# Tuning a helical minibinder against FlgN

The target is a FlgN protein from Planctomycetota, or possibly one domain of it.

Target sequence: MPEFITELWLEKHAILTDIYELTQHQYTYVENNQIDGVLDILAQKQRLLARLQQVDSRLTRSGDQKGGSAEDTRNIASGLPEVVKACRELLEKIVQVEQECHARLEKRRDAIAAELGQLHEVSRARAAYMGGNAIPGGELDLTL

Starting binder, 76 residues: MSERERRRERLRRRREEIARLAKKNLEALKNNVKQLGYDDETGGRFFDWLLRIYETLSEVWEIEFKKEEEKEKEKK

The site is largely helical. Target leucines such as L39, L42, L49, L91 and L105 lie among polar and charged residues such as D36, H102, R109 and E115. The binder meets them with two helices joined by a loop.

All structures and binding outcomes here are computed, not measured. Each step mutates the template, the best design so far, and is compared with it.

## 1. V60I

Binder V60, in helix 2, rests against target L105, R108 and R109. With isoleucine there, predicted affinity is about the same, and the template stays. I60 also reaches target I112, so the site appears to have room for another methyl group without rewarding it.

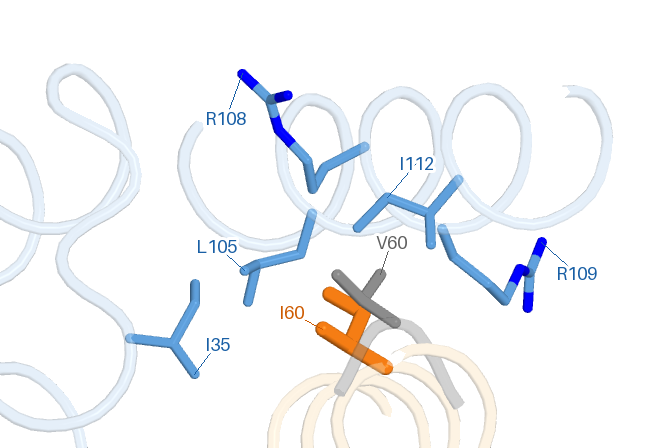
V60I near target L105, R108, R109 and I112, with the old side chain gray, the new one orange and target residues blue. In every panel, a dashed line is a polar contact in that particular model; some don't hold up in repeat predictions, and the text doesn't count them.

## 2. R14Y and L36Q

In helix 1, binder R14 forms a salt bridge with target D36 and touches L39. Binder L36 nestles among target W9, C87, R88 and L91. The double mutant is predicted to bind more weakly and is dropped. Y14 trades the salt bridge for a hydrogen bond, while Q36 only grazes target L59 and T60. Either loss could be responsible.

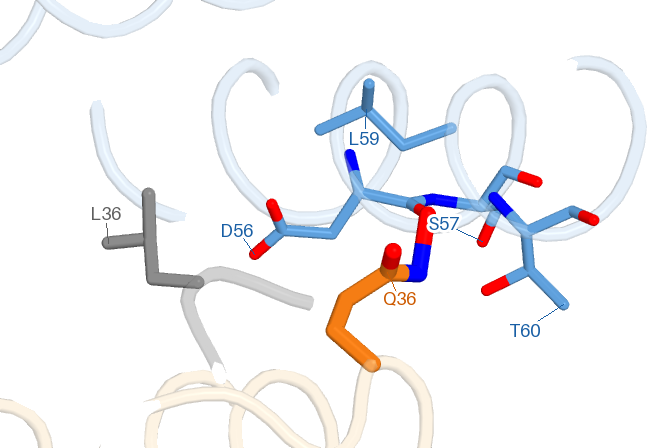
L36Q near target D56, L59 and T60, with the old binder laid onto the new pose.

## 3. L36R and E64K

Binder L36 occupies the patch around target W9 and L91, and binder E64 hydrogen-bonds to target N33 and touches I112. Predicted affinity hardly changes, so the template stands. The binder repositions: R36 lies against target D56, K64 makes little contact, and binder T42 and F46 gain nonpolar contacts. These may compensate for leaving the patch.

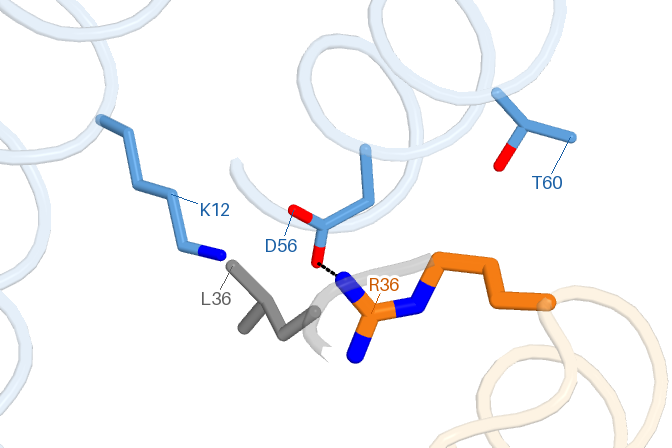
L36R near target K12, D56 and T60, with the old binder laid onto the new pose.

## 4. N32L, Q35Y and L36E

At the end of helix 1, binder N32 touches target L52, binder Q35 hydrogen-bonds to target K12, D56 and T60, and binder L36 sits beside target L91. Together the mutations are predicted to weaken binding and are discarded. E36 forms salt bridges with target K12 and R88, and L32 reaches L91. However, Y35 lacks the hydrogen bonds, and binder Y38 and F46 leave target L91. The new charge pairs probably cannot repay these losses.

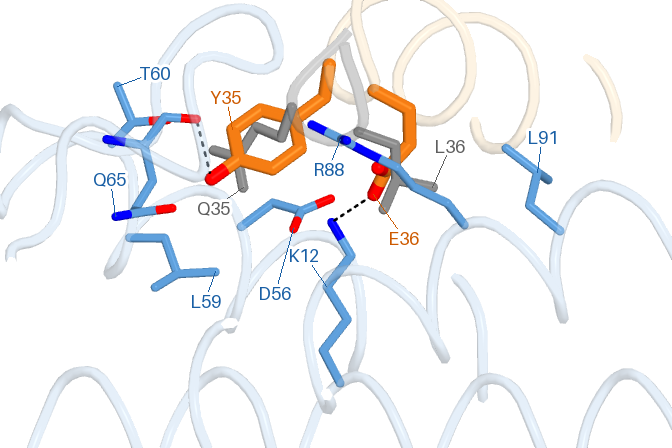
L36E and Q35Y near target K12, D56, T60, R88 and L91.

## 5. Y38F, R52L and V60D

Binder Y38, in the loop, touches target R88 and L91 and hydrogen-bonds to E92. Binder R52 meets target H102, and binder V60 meets target L105, R108 and R109. This variant is far less likely to bind, by the model, and is rejected. No reliable complex emerges. A carboxylate beside target L105 or the loss of the tyrosine hydroxyl could be costly, but the effects cannot be separated.

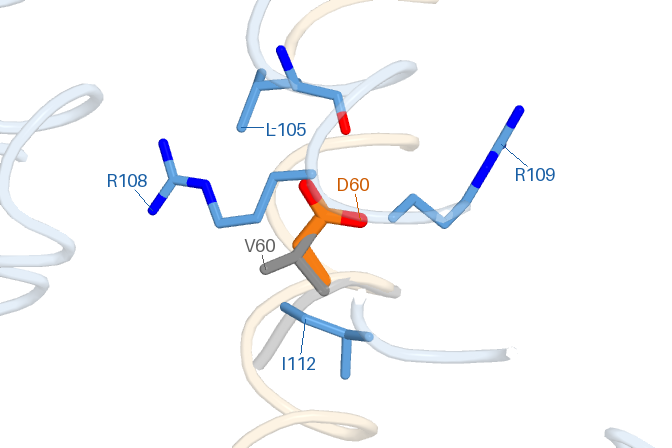
V60D with target L105, R108, R109 and I112.

## 6. I63F

Binder I63, in helix 2, contacts target I112. Predicted affinity decreases with phenylalanine, and isoleucine stays. The ring touches more of the target, adding R109, A113 and L116, but binder E70 loses target L116 and binder K67 comes near the like-charged target R108. The extra bulk may disturb how the helix sits.

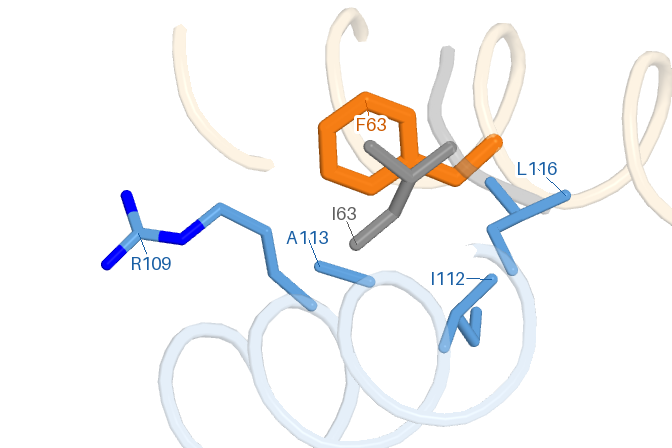
I63F against target R109, I112, A113 and L116.

## 7. R52A

Binder R52, in helix 2, leans on target H102. The alanine variant is predicted to bind more tightly and becomes the template. A52 still touches the histidine, and binder K24 gains target Q46, although binder N25 loses a hydrogen bond. These contacts do not clearly explain the gain. Alanine may help by favoring the helix and keeping the contact without restraining a long, charged side chain.

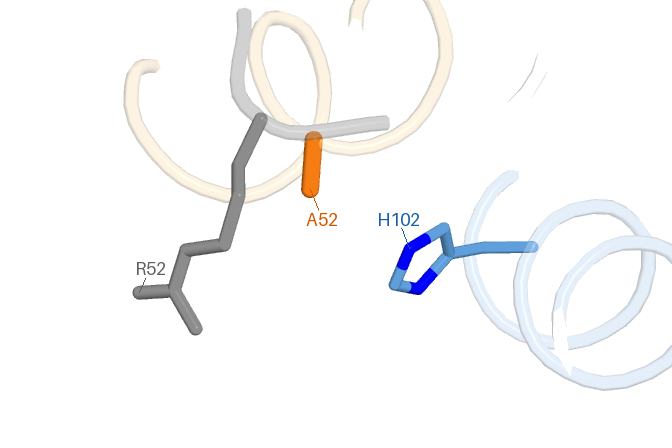
R52A beside target H102.

## 8. L21Q and I63Y

Binder L21, in helix 1, lies against target L42, A43 and Q46, while binder I63 now touches target I112 and A113. The pair ranks far worse and is set aside. Q21 makes no lasting contact, and Y63 covers the same residues as the phenylalanine of step 6. Losing a hydrophobic anchor plausibly compounds the cost of a ring at 63.

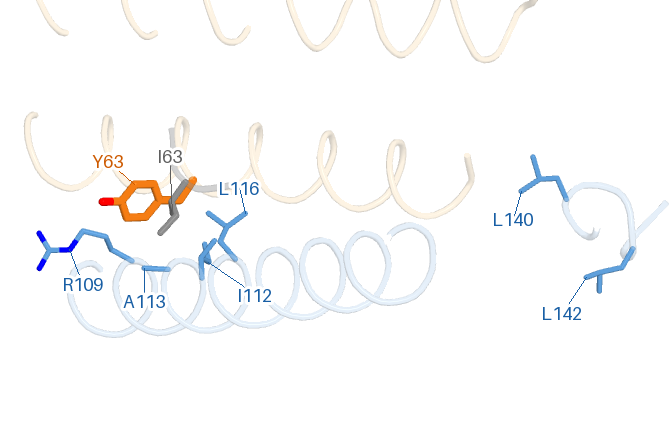
I63Y near target R109, I112, A113 and L116.

## 9. F47M and K67I

In helix 2, binder F47 has no persistent target contact, while binder K67 touches target I112 and forms a salt bridge with E115. Predicted affinity increases, and both mutations enter the template. M47 also stays off the target. I67 gives up the salt bridge but adds target L116 and L119, and binder E70 gains a hydrogen bond to target H120. Covering these leucines likely outweighs an exposed ion pair, though M47 may contribute indirectly.

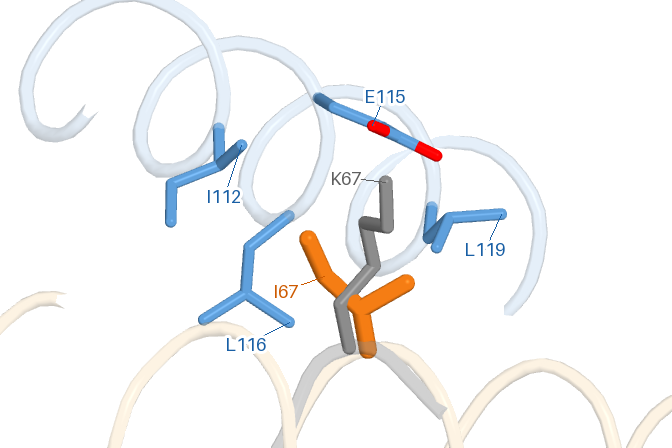
K67I among target I112, E115, L116 and L119.

## 10. L36G, Y38K and L57V

Binder L36 and Y38 both grip target R88 and L91, and binder L57 touches target I35 and V38. The mutant is predicted to bind more weakly and is not kept. Neither G36 nor K38 holds the target, and the binder settles differently, with V57 against target V38, L39, L42 and L105. Releasing two neighboring anchors together is a likely cause.

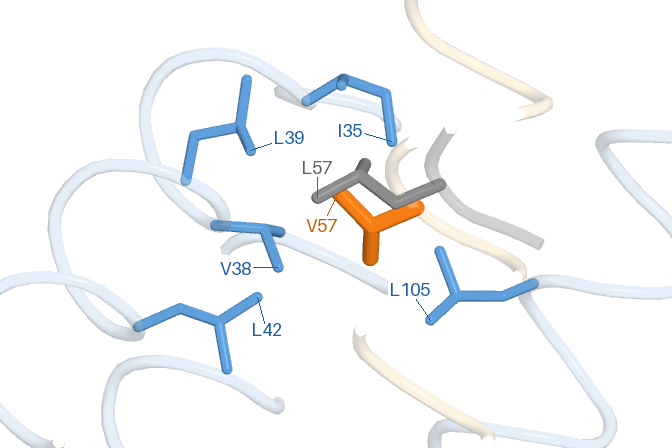
L57V near target I35, V38, L39, L42 and L105.

## 11. E74L

Binder E74, near the C-terminus, only brushes target L119, V122 and R126. Leucine is predicted to weaken binding, so glutamate remains. L74 contacts target V122 and makes a backbone hydrogen bond to R126, but binder L21, Y38 and W49 each lose a contact. A gain at the edge may come at the expense of fit elsewhere.

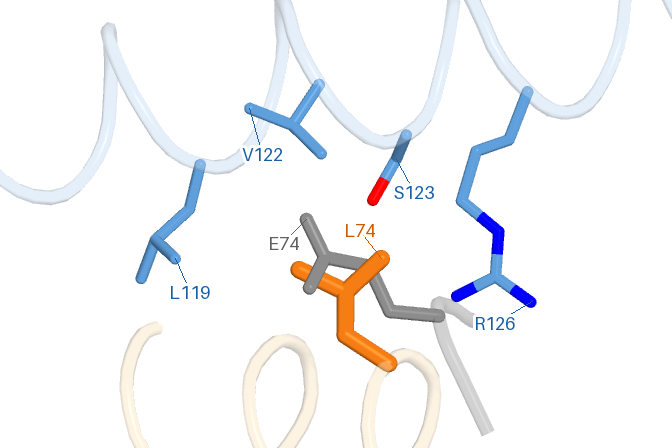
E74L near target L119, V122 and R126.

## 12. L29V and L36Y

In helix 1, binder L29 touches target L49, and binder L36 fills the patch formed by target W9, K12, C87, R88 and L91. Predicted affinity decreases, leaving the template unchanged. In a displaced pose, V29 scarcely reaches target L49 and Y36 turns to target T60 and D64. Unlike in step 3, the rearrangement apparently fails to compensate.

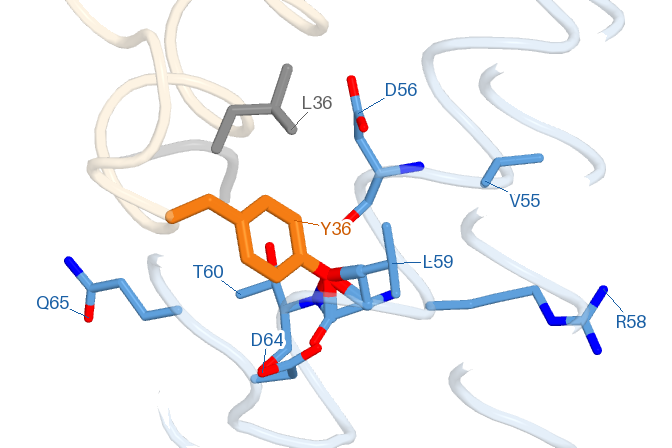
L36Y near target L59, T60 and D64, with the old binder laid onto the new pose.

## 13. E27D, T56A and E59R

Binder E27 skims target Q53. Binder T56 hydrogen-bonds to target H102 and touches L105, E106 and R109, while binder E59 forms a salt bridge with target R109. The combination is predicted to bind far more weakly and is dropped. D27 stays marginal, A56 retains only target L105, and R59 lies against target R109. The lost hydrogen bond and the pairing of like charges are both plausible causes.

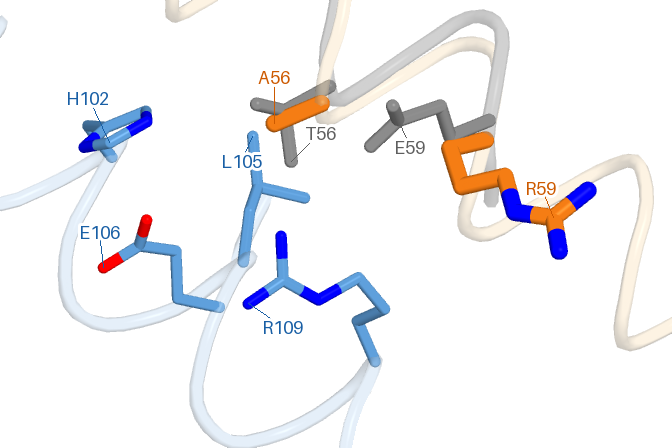
T56A and E59R facing target H102, L105, E106 and R109.

## 14. N31H and E74R

Both binder residues are peripheral, with N31 near target Q53 and D56, and E74 near target L119, V122 and R126. The variant ranks about level with the template, which is retained. H31 now touches target D56, and R74 touches target L119. Such rim contacts probably remain too exposed to add much.

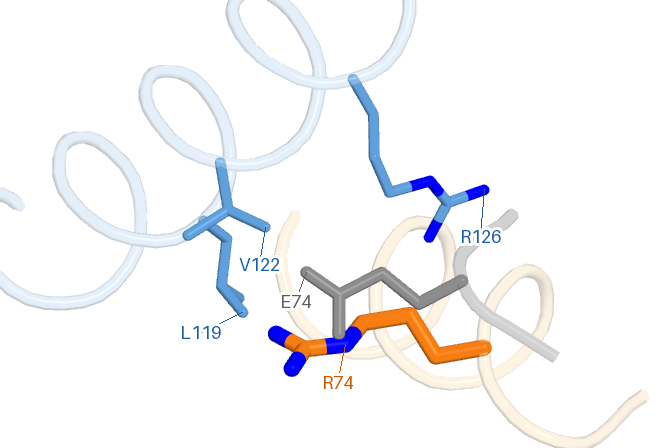
E74R near target L119, V122 and R126.

## 15. N25E and E74F

Binder N25 hydrogen-bonds to the backbone of target L42 and touches Q46 and L49, while binder E74 is at the fringe. Predicted affinity decreases sharply, and neither mutation is kept. E25 gains a salt bridge with target K45 but approaches the negative E98. F74 spreads over target L119, V122, S123 and R126, while binder Y38 loses contacts, much as in step 11. Repulsion and a disturbed fit may both contribute.

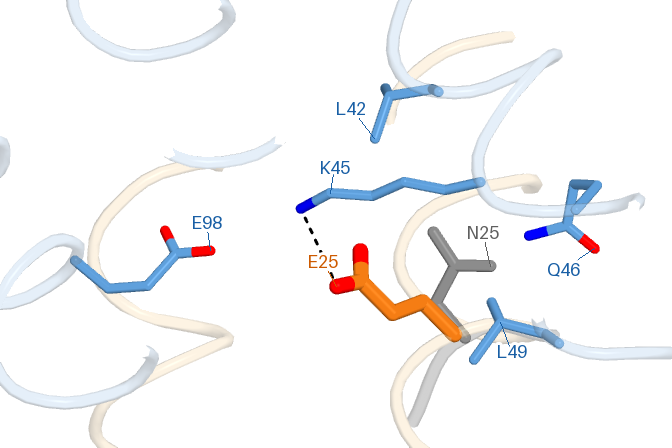
N25E among target L42, K45, Q46, L49 and E98.

## 16. L29M, E59M and K66V

Binder L29 touches target L49, binder E59 pairs with target R109, and binder K66 rests on target L116. These mutations are predicted to strengthen binding, and all three join the template. M29 reaches target L91 instead of L49, M59 lies along target R109 without a salt bridge, and V66 keeps target L116. Binder E70 loses target H120. Nonpolar contact with less charge to desolvate may explain the gain, but no single mutation can be credited.

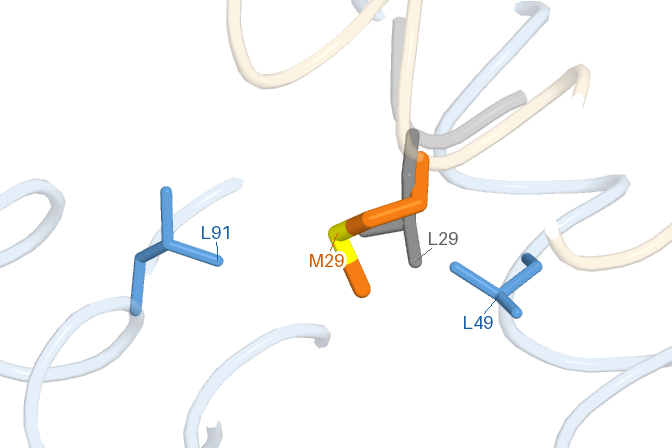
L29M with target L49 and L91.

## 17. Y54L

Binder Y54, in helix 2, contacts target L42. With leucine the design is far less likely to bind, by the model, and tyrosine stays. No trustworthy pose is found, so contacts offer no explanation. The ring may fill space that leucine cannot, or brace the binder's own helices.

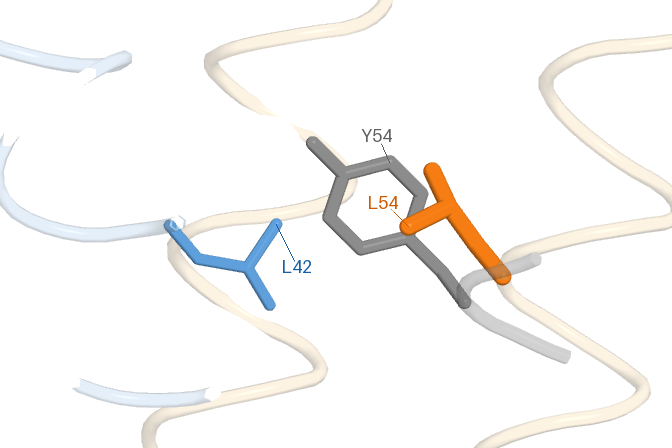
Y54L with target L42.

## What FlgN asks of a binder

The best design, from step 16, carries L29M, F47M, R52A, E59M, K66V and K67I. It ranks far better than the start, and its interface is predicted with confidence.

Final sequence: MSERERRRERLRRRREEIARLAKKNLEAMKNNVKQLGYDDETGGRFMDWLLAIYETLSMVWEIEFVIEEEKEKEKK

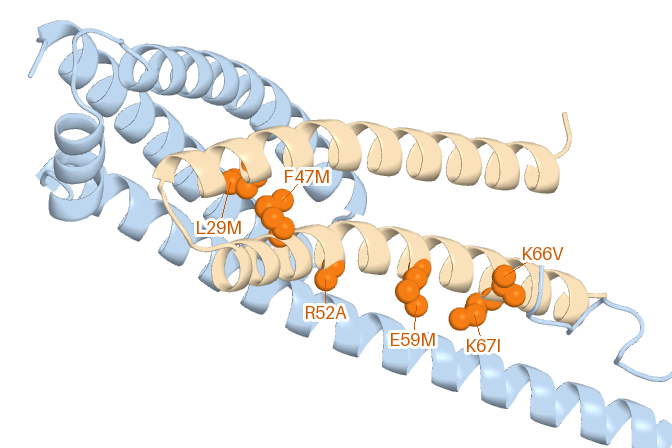
The final complex, with the target pale blue, the binder pale orange and side chains that differ from the start as orange spheres.

The predictions favor a long hydrophobic seam secured by a few polar contacts. Single mutations give the clearest guidance for the binder: alanine over arginine at 52, tyrosine over leucine at 54, valine or isoleucine at 60, and isoleucine over phenylalanine at 63.

Combined mutations suggest the rest. They favor methionine at binder positions 29 and 59, and branched nonpolar residues at 66 and 67 against the surface around target L116. They also support keeping binder L21 against target L42, binder L36 and Y38 around target R88 and L91, and the hydrogen bonds of binder N25, Q35 and T56. Of the replacements at 36, only arginine, paired with E64K in a different pose, holds level.

The predictions argue against rings at binder position 63, large hydrophobic residues at 74, and probably charges placed beside like charges, as with binder E25 or R59. Added contacts and salt bridges appear to help little when they unsettle the rest of the interface.